Biochemist: The target is a stress-response A/B barrel domain-containing protein from Myxococcia.

Its sequence is: MIERIVLFKLKEEHCNDAARAEFAERTRNDLGALKGVRSVSVGVPADEASEASWDISIVVRFDSMDDVRRYISDPEHRAYVDGYAAPRIEVRKAWNFEV

The starting nanobody is: QVQLVETGGGLVQPGGSLRLSCAASGFRFDFAIMGWARQVPGKGLEWVSYIYDEGLTEYQDSVKGRFTISRDNAKSTVYLQMNSLKPEDTAVYYCATIRYSVRRGGLTDSWGQGTQVTVSS

Predicted structure:
């Protein structure tokens, strides 16, 4: 099983409670429907110290790295990344872990 | 708007090496999937390698272990290190990017003008 962890720092104009909540809801909906995704969890900062660091957390689970590779190139995933997420993101970090 | 400029092609003997570079501009490079494709004489275009925005790579079976794709996001540049070159690798090599276009409602690709690689004794 693979756990993929993604953190986003949003562009300054999106660093507010309403924008983070909208971003998180859109992300849950778009990623949760994708093939090969076993589960998705999307978070927003729980306190002010966390707001200063990262704006969005994403945890996605897959059966294998082959599923991760198919997910990354899936046209619907690219639609989310290129069409929605990338225009709103300042920094992205992502990792894949065996669990 | 999107520009992709390949360099580093040339004539090389079998077993030799070349490094291709592709300078990119006009789009968010750090979020882009970048790749190399080639036009083999007498055949259609075929993909060679992709590098995803977070660094995962894919290779055509015929080049695995010989070719290495890499990227430098600070320079907006993707590379293809080609080792153990064979006559069958002779082609025009194109840098490419694949992006989702909101206007078209689907995936679109952009290509450079290509660089010639010739492997011959």
């Amino acid at each position: 099983m693979i756990e993929r962890i993604v953190l986003f720092k949003l562009k300054e104009e999106h660093c507010n409670d309403a924008a983070r909540a909208e971003f998180a809801e859109r992300t849950r909906n778009d990623l949760g429907a994708l093939k090969g995704v076993r589960s998705v969890s999307v978070g927003v900062p729980a306190d002010e110290a966390s707001e200063a660091s990262w704006d969005i957390s994403i945890v996605v689970r897959f059966d294998s790295m082959d599923d991760v590779r198919r997910y990354i190139s899936d046209p619907e995933h690219r639609a989310y990344v290129d069409g929605y997420a990338a225009p709103r993101i300042e920094v992205r970090k992502a990792w894949n872990f065996e669990v | 708007q999107v520009q992709l400029v390949e360099t580093g092609g040339g004539l090389v003997q079998p077993g030799g090496s070349l490094r291709l570079s592709c300078a990119a501009s006009g789009f968010r490079f750090d979020f882009a999937i970048m790749g190399w494709a080639r036009q083999v004489p007498g055949k259609g275009l075929e993909w060679v390698s992709y590098i995803y925005d977070e660094g995962l790579t894919e290779y055509q079976d015929s080049v695995k272990g010989r070719f290495t794709i890499s990227r430098d996001n600070a320079k907006s540049t993707v590379y293809l290190q080609m080792n153990s070159l064979k006559p069958e690798d002779t082609a025009v090599y194109y840098c490419a990017t694949i992006r989702y276009s909101v206007r078209r409602g689907g995936l679109t690709d952009s290509w450079g003008q290509g660089t010639q690689v010739t492997v011959s004794s």

Structural biologist: Every structure and binding effect we discuss is a computational prediction, not a measurement.

Biochemist: Numbering each chain sequentially, would Glu54Lys, in the binder's CDR2 loop, be expected to bind less well than the start?

Structural biologist: Yes, far weaker binding is predicted. Glu54 only grazes target Arg4 and Ile72, yet with lysine the binder cannot be placed reliably. A positive charge may be unwelcome beside that arginine. The start remains our working design.

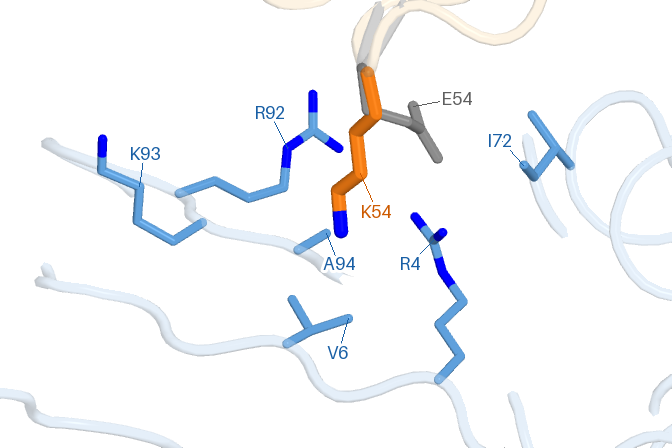
Glu54Lys laid onto the earlier pose, with the old side chain gray, the new one orange and target residues, including Arg4, Ile72 and Arg92, blue. Only one of the repeated predictions is pictured each time, with dashes for its possible hydrogen bonds; the description keeps to bonds found in a majority of the models.

Biochemist: Would Thr108Ile, in CDR3, hurt the binder's grip?

Structural biologist: No, it is predicted to improve it. Neither side chain holds a contact with the target. Binder Leu56 gains packing against target Arg69, but the contacts don't show why. The working design now includes Ile108.

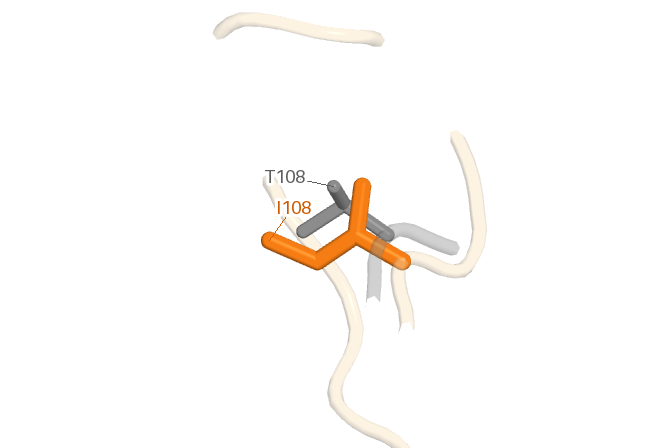
Thr108Ile, with no target residue near enough to draw.

Biochemist: Is Tyr52Glu, in CDR2, worth pursuing?

Structural biologist: No, predicted binding is far worse. Tyr52 lies against the target's helical residues Arg69 and Ile72, and glutamate leaves no dependable pose. Its charge might seem to suit Arg69, but apparently cannot substitute for tyrosine's broad packing surface.

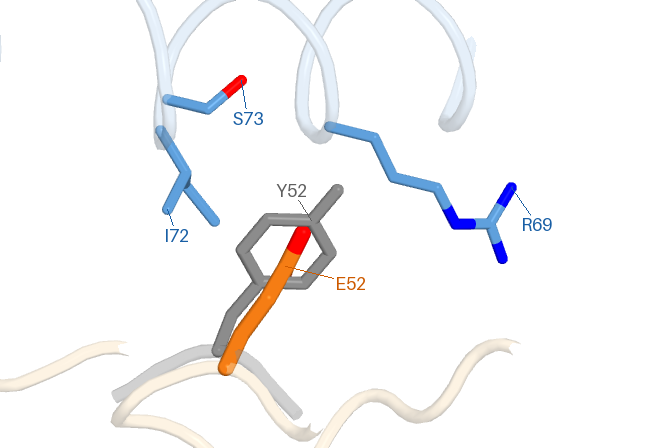
Tyr52Glu beside target Arg69, Ile72 and Ser73.

Biochemist: Would Arg28Ser/Leu56Phe be expected to raise or lower binding relative to the working design?

Structural biologist: Lower it, the prediction says. In CDR1, Arg28 hydrogen-bonds to the backbone of target Ala86, Ile89 and Glu90, despite the target's positive Lys11 nearby. Serine loses those bonds. In CDR2, Phe56 keeps target Arg69 but trades Met65 for Ile72. Either replacement could be responsible.

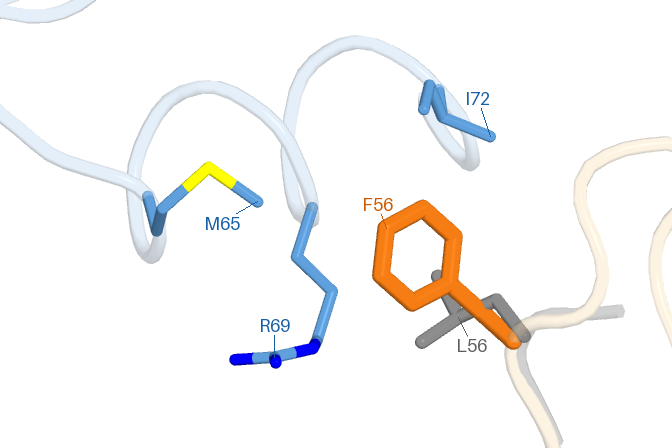
Leu56Phe near target Met65, Arg69 and Ile72, with the old binder laid onto the new pose.

Biochemist: Is weaker binding predicted for Glu54Arg?

Structural biologist: Yes, much weaker binding is expected. In the current working design, Glu54 forms salt bridges with Arg4 and Arg92 on the target's strands. Arginine, like lysine, yields no reliable pose, which suggests repulsion from this positive patch.

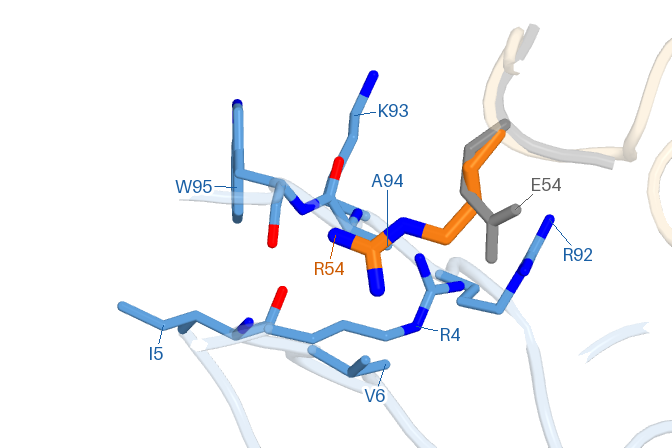
Glu54Arg laid onto the earlier pose, near target Arg4, Arg92 and Lys93.

Biochemist: Would Phe31Leu/Gly55Asp loosen the grip?

Structural biologist: No, the modelled grip improves. In CDR1, Leu31 preserves phenylalanine's packing against target Val81, Ala86, Ile89 and Arg92, and its backbone hydrogen bond to Arg78. Binder position 55 has no steady contact before or after. Binder Asp53 switches a salt bridge from target Arg78 to Arg4, while hydrogen bonds from binder Arg28 to target Glu90 and binder Asp30 to target Arg92 disappear. Neither replacement can be credited alone, and both carry forward.

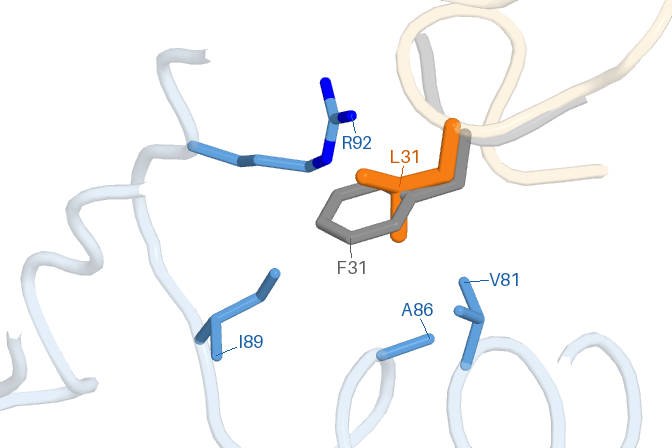
Phe31Leu among target Val81, Ala86, Ile89 and Arg92.

Biochemist: Is Tyr52Phe/Arg99Asp worth pursuing for binding?

Structural biologist: No, it is computed to bind far worse. Phe52, lacking the hydroxyl, keeps target Ile72 but loses Arg69. In CDR3, Arg99 only brushes target Asp82, whereas Asp99 puts a like charge beside it. Binder Tyr100 also loses its backbone hydrogen bond to that target aspartate. Lost packing and repulsion may both contribute.

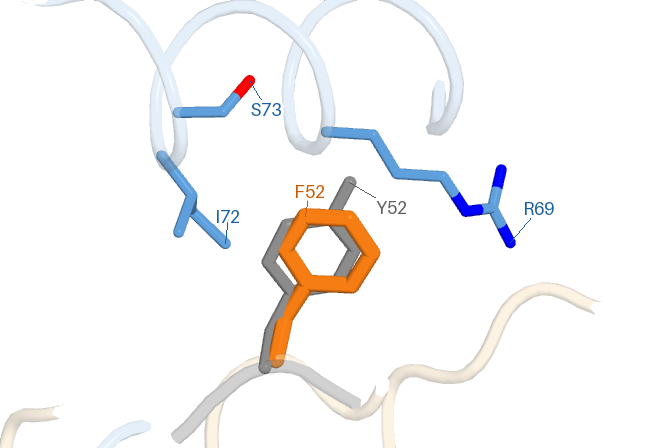
Tyr52Phe beside target Arg69, Ile72 and Ser73.

Biochemist: Would Asp109Pro be expected to raise or lower binding?

Structural biologist: Neither; predicted binding is about the same. This CDR3 position has no steady target contact with either residue. Binder Asp30 regains its bond to target Arg92, and binder Glu58 packs against target Arg69, without evident benefit. The working design keeps Asp109.

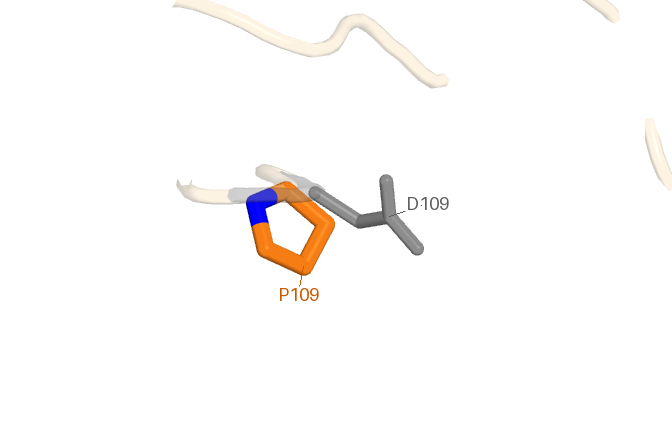
Asp109Pro, with no target residue near enough to draw.

Biochemist: Would one expect Tyr52Ser to bind less well?

Structural biologist: Yes, far weaker binding is predicted. Where tyrosine rests against target Arg69 and Ile72, serine scarcely reaches Ile72. Binder Leu31 and Ile33 also lose packing against target Val81 and Ile72, respectively, so tyrosine may help seat CDR1 too.

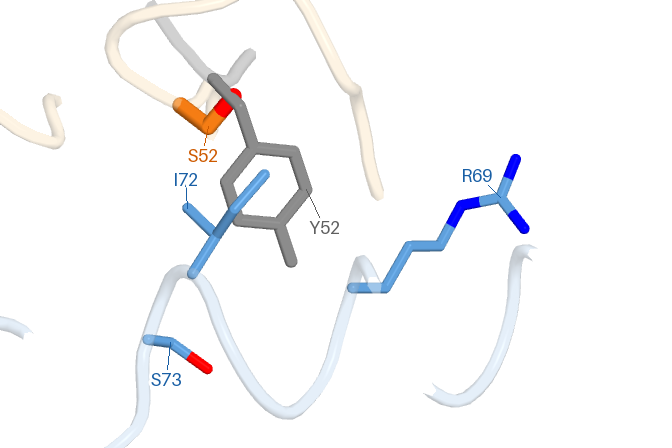
Tyr52Ser beside target Arg69, Ile72 and Ser73.

Biochemist: Would Arg28Trp/Tyr52Thr hurt the grip?

Structural biologist: Yes, the prediction is a severe weakening. Arg28 bonds to the backbone of target Ala86 and Ile89, and Tyr52 covers target Arg69 and Ile72. The new design has no trustworthy pose, so we cannot describe its contacts or separate the replacements' effects.

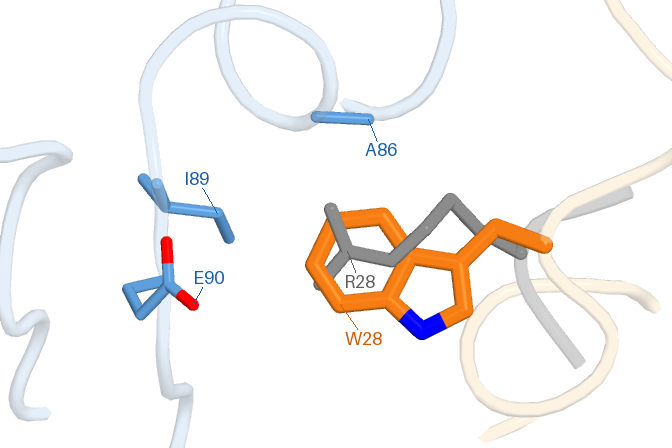
Arg28Trp near target Ala86, Ile89 and Glu90.

Biochemist: Is Ile98Arg/Ser101Asp, in CDR3, worth taking further?

Structural biologist: Yes, it is predicted to bind better. Neither position steadily touches the target, before or after. Binder Asp30 gains a backbone hydrogen bond to target Arg92, while binder Glu54 loses its salt bridge to target Arg4. These shifts don't clearly explain the gain. Both replacements join the working design.

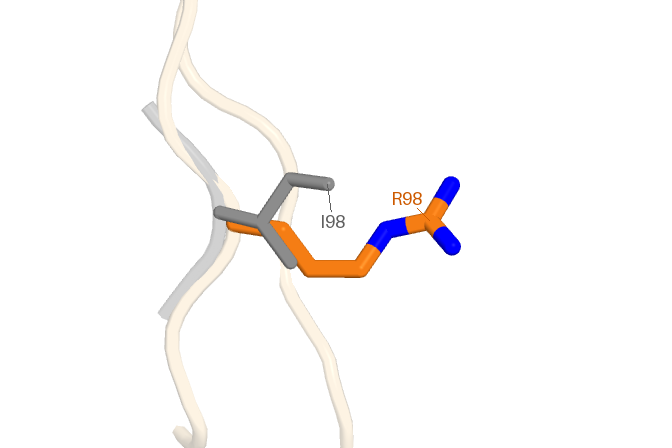
Ile98Arg, with no target residue near enough to draw.

Biochemist: Which way would Arg28Leu/Asp53Asn move binding?

Structural biologist: Sharply down, by prediction. Leu28 packs against target Ala86 but cannot make arginine's side-chain hydrogen bonds. In CDR2, Asp53 forms salt bridges with target Arg4 and Arg92, which neutral asparagine hardly touches. Both replacements remove polar links, so either could matter.

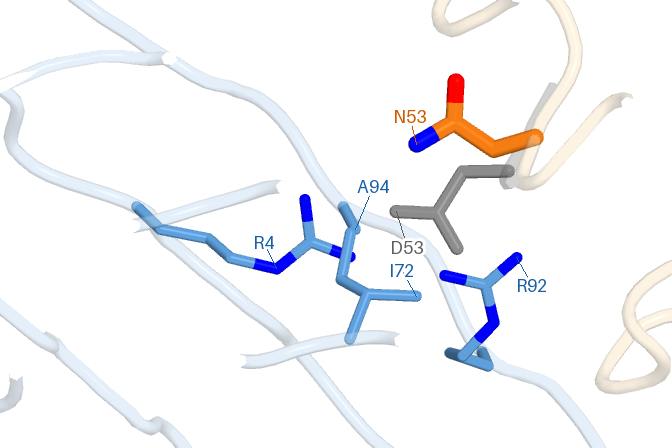
Asp53Asn near target Arg4, Ile72, Arg92 and Ala94.

Biochemist: Is Glu54Asp/Gly106Arg predicted to bind less well?

Structural biologist: Yes, weaker binding is expected. Glu54 now only skims target Arg92, Lys93 and Ala94, while Asp54 gains a salt bridge to target Arg4 and a hydrogen bond to Asn96. Position 106, in CDR3, makes no steady contact either way. Binder Asp30 and Thr57 lose backbone hydrogen bonds to target Arg92 and Arg69, respectively, so local gains may be outweighed elsewhere.

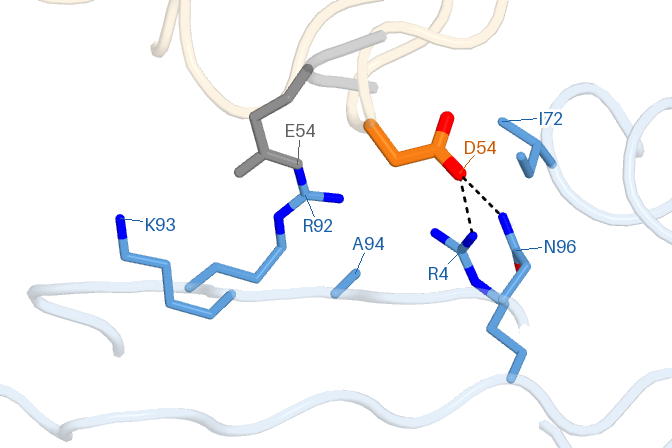
Glu54Asp near target Arg4, Arg92 and Asn96.

Biochemist: Would Tyr52Gln/Arg99Thr weaken the binder's hold?

Structural biologist: Yes, the modelled hold weakens. Gln52 retains target Ile72 but loses Arg69, and binder Thr57 loses its bond to that arginine. Thr99, like Arg99, only grazes target Asp82. The contacts point toward position 52, though the pairing prevents a firm assignment.

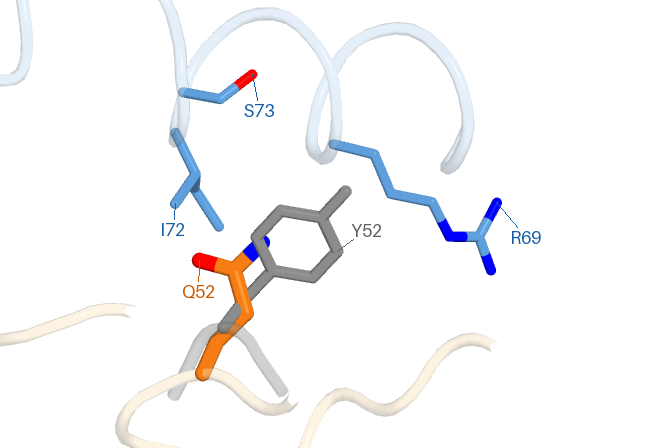
Tyr52Gln beside target Arg69, Ile72 and Ser73.

Biochemist: Is Ile33Trp, in CDR1, worth pursuing?

Structural biologist: No, computed binding is far worse. Isoleucine fits against target Ile72, Ser73 and Arg78, while tryptophan merely brushes Arg78. Binder Leu31, Tyr52 and Leu56 lose some packing too, suggesting that the bulky ring disturbs the surrounding fit.

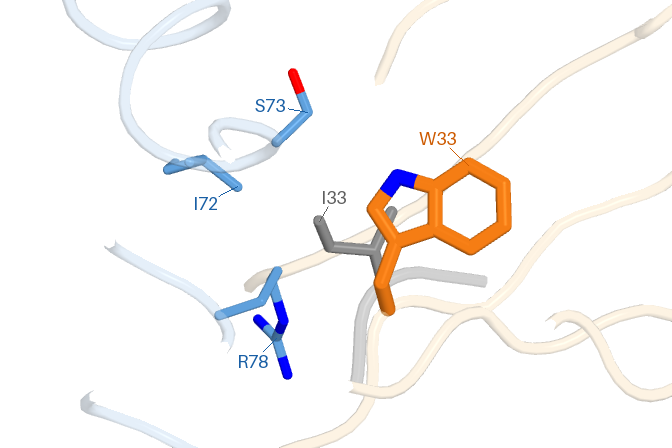
Ile33Trp beside target Ile72, Ser73 and Arg78.

Biochemist: Would Leu31Asn/Leu56Ile raise or lower predicted binding?

Structural biologist: It is expected to lower it greatly. Asn31 still touches target Val81 and hydrogen-bonds to Arg92, but loses leucine's packing against Ala86, Ile89 and Arg92. Ile56 exchanges target Met65 and Arg69 for Ile72. A polar residue may suit the largely nonpolar patch at binder position 31 poorly, but its effect isn't isolated.

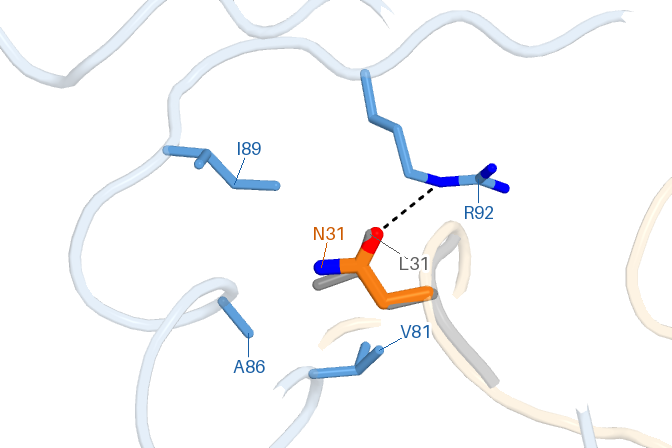
Leu31Asn among target Val81, Ala86, Ile89 and Arg92.

Biochemist: Would you expect Tyr100Val, in CDR3, to bind less well?

Structural biologist: Yes, weaker binding is predicted. Valine keeps the packing against target Arg78 and Ala79 and the backbone hydrogen bond to Asp82, but no longer packs against that aspartate. Binder Leu107 also loses target Arg78. Tyrosine's reach probably covers this helical surface better.

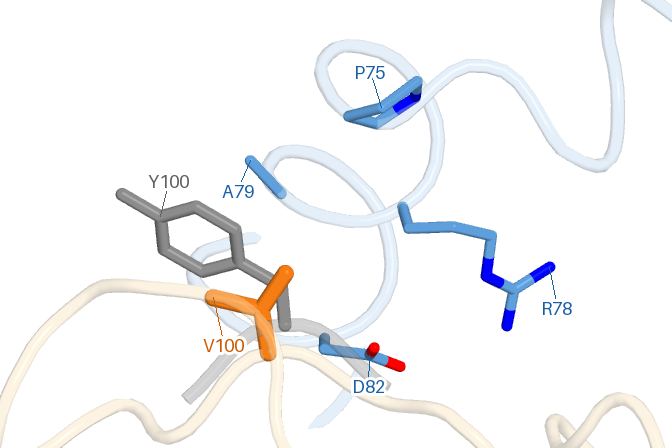
Tyr100Val near target Pro75, Arg78, Ala79 and Asp82.

Biochemist: Would Tyr52Asn hurt the grip?

Structural biologist: Yes, it is predicted to weaken it greatly. Asparagine keeps target Ile72 but loses Arg69, and binder Leu31, Asp53 and Thr57 lose contacts as well. Again, a smaller side chain seems unable to fill tyrosine's place.

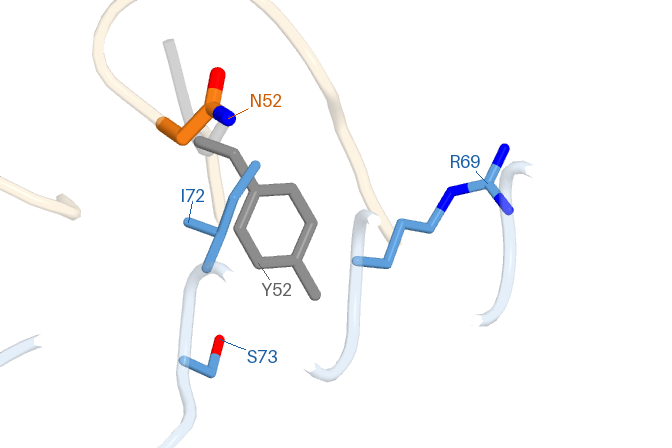
Tyr52Asn beside target Arg69, Ile72 and Ser73.

Biochemist: Is Ile33Asp worth pursuing for binding?

Structural biologist: No, modelled binding is worse. Aspartate forms a salt bridge with target Arg78 but gives up isoleucine's packing against Ile72, Ser73 and Arg78. The charge pair apparently doesn't repay the lost nonpolar fit.

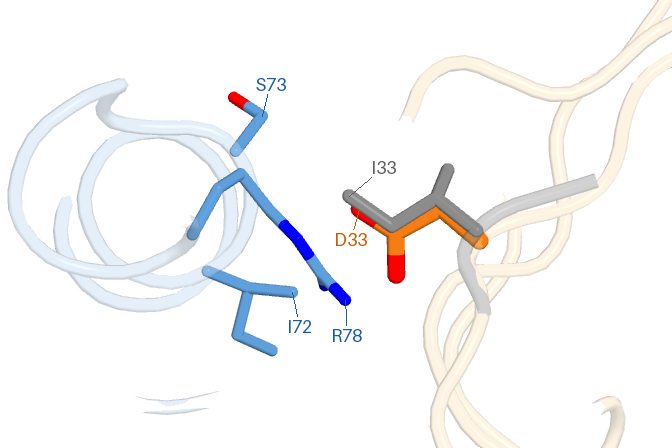
Ile33Asp beside target Ile72, Ser73 and Arg78.

Biochemist: Which design comes out best overall?

Structural biologist: The one carrying Phe31Leu/Gly55Asp/Ile98Arg/Ser101Asp/Thr108Ile. It is predicted to bind far better than the start, with moderate confidence in its interface.

Its sequence is: QVQLVETGGGLVQPGGSLRLSCAASGFRFDLAIMGWARQVPGKGLEWVSYIYDEDLTEYQDSVKGRFTISRDNAKSTVYLQMNSLKPEDTAVYYCATRRYDVRRGGLIDSWGQGTQVTVSS

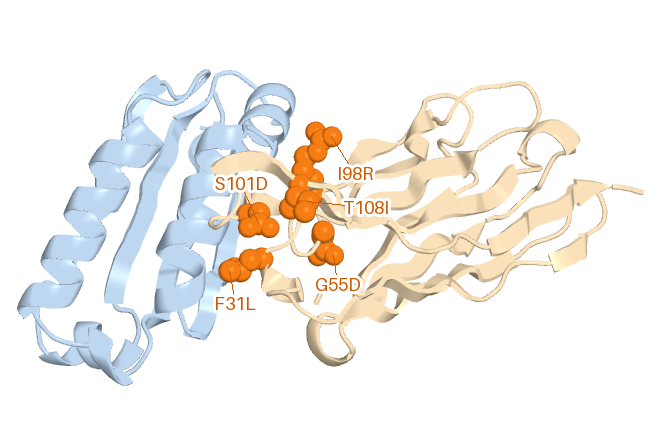
The final complex, with the target pale blue, the binder pale orange and side chains that differ from the start as orange spheres.

Biochemist: What does this target want from a binder?

Structural biologist: The predictions favor well-fitted packing on its helices: binder Tyr52 against target Arg69 and Ile72, a compact nonpolar residue at binder position 33, and binder Tyr100 across target Arg78, Ala79 and Asp82. Leucine or phenylalanine at binder position 31 covers the patch around target Val81 and Ile89, with binder Leu56 and Leu107 adding packing elsewhere.

They also favor keeping acidic binder Asp53 facing target Arg4 and Arg92, and binder Arg28 donating hydrogen bonds to the target backbone, although the evidence for positions 28, 31, 53 and 56 comes from paired replacements. Positions without direct contact can bring predicted gains too. The changes to avoid are positive charge at binder position 54, bulk or negative charge at 33, a small side chain at 100, and replacing Tyr52.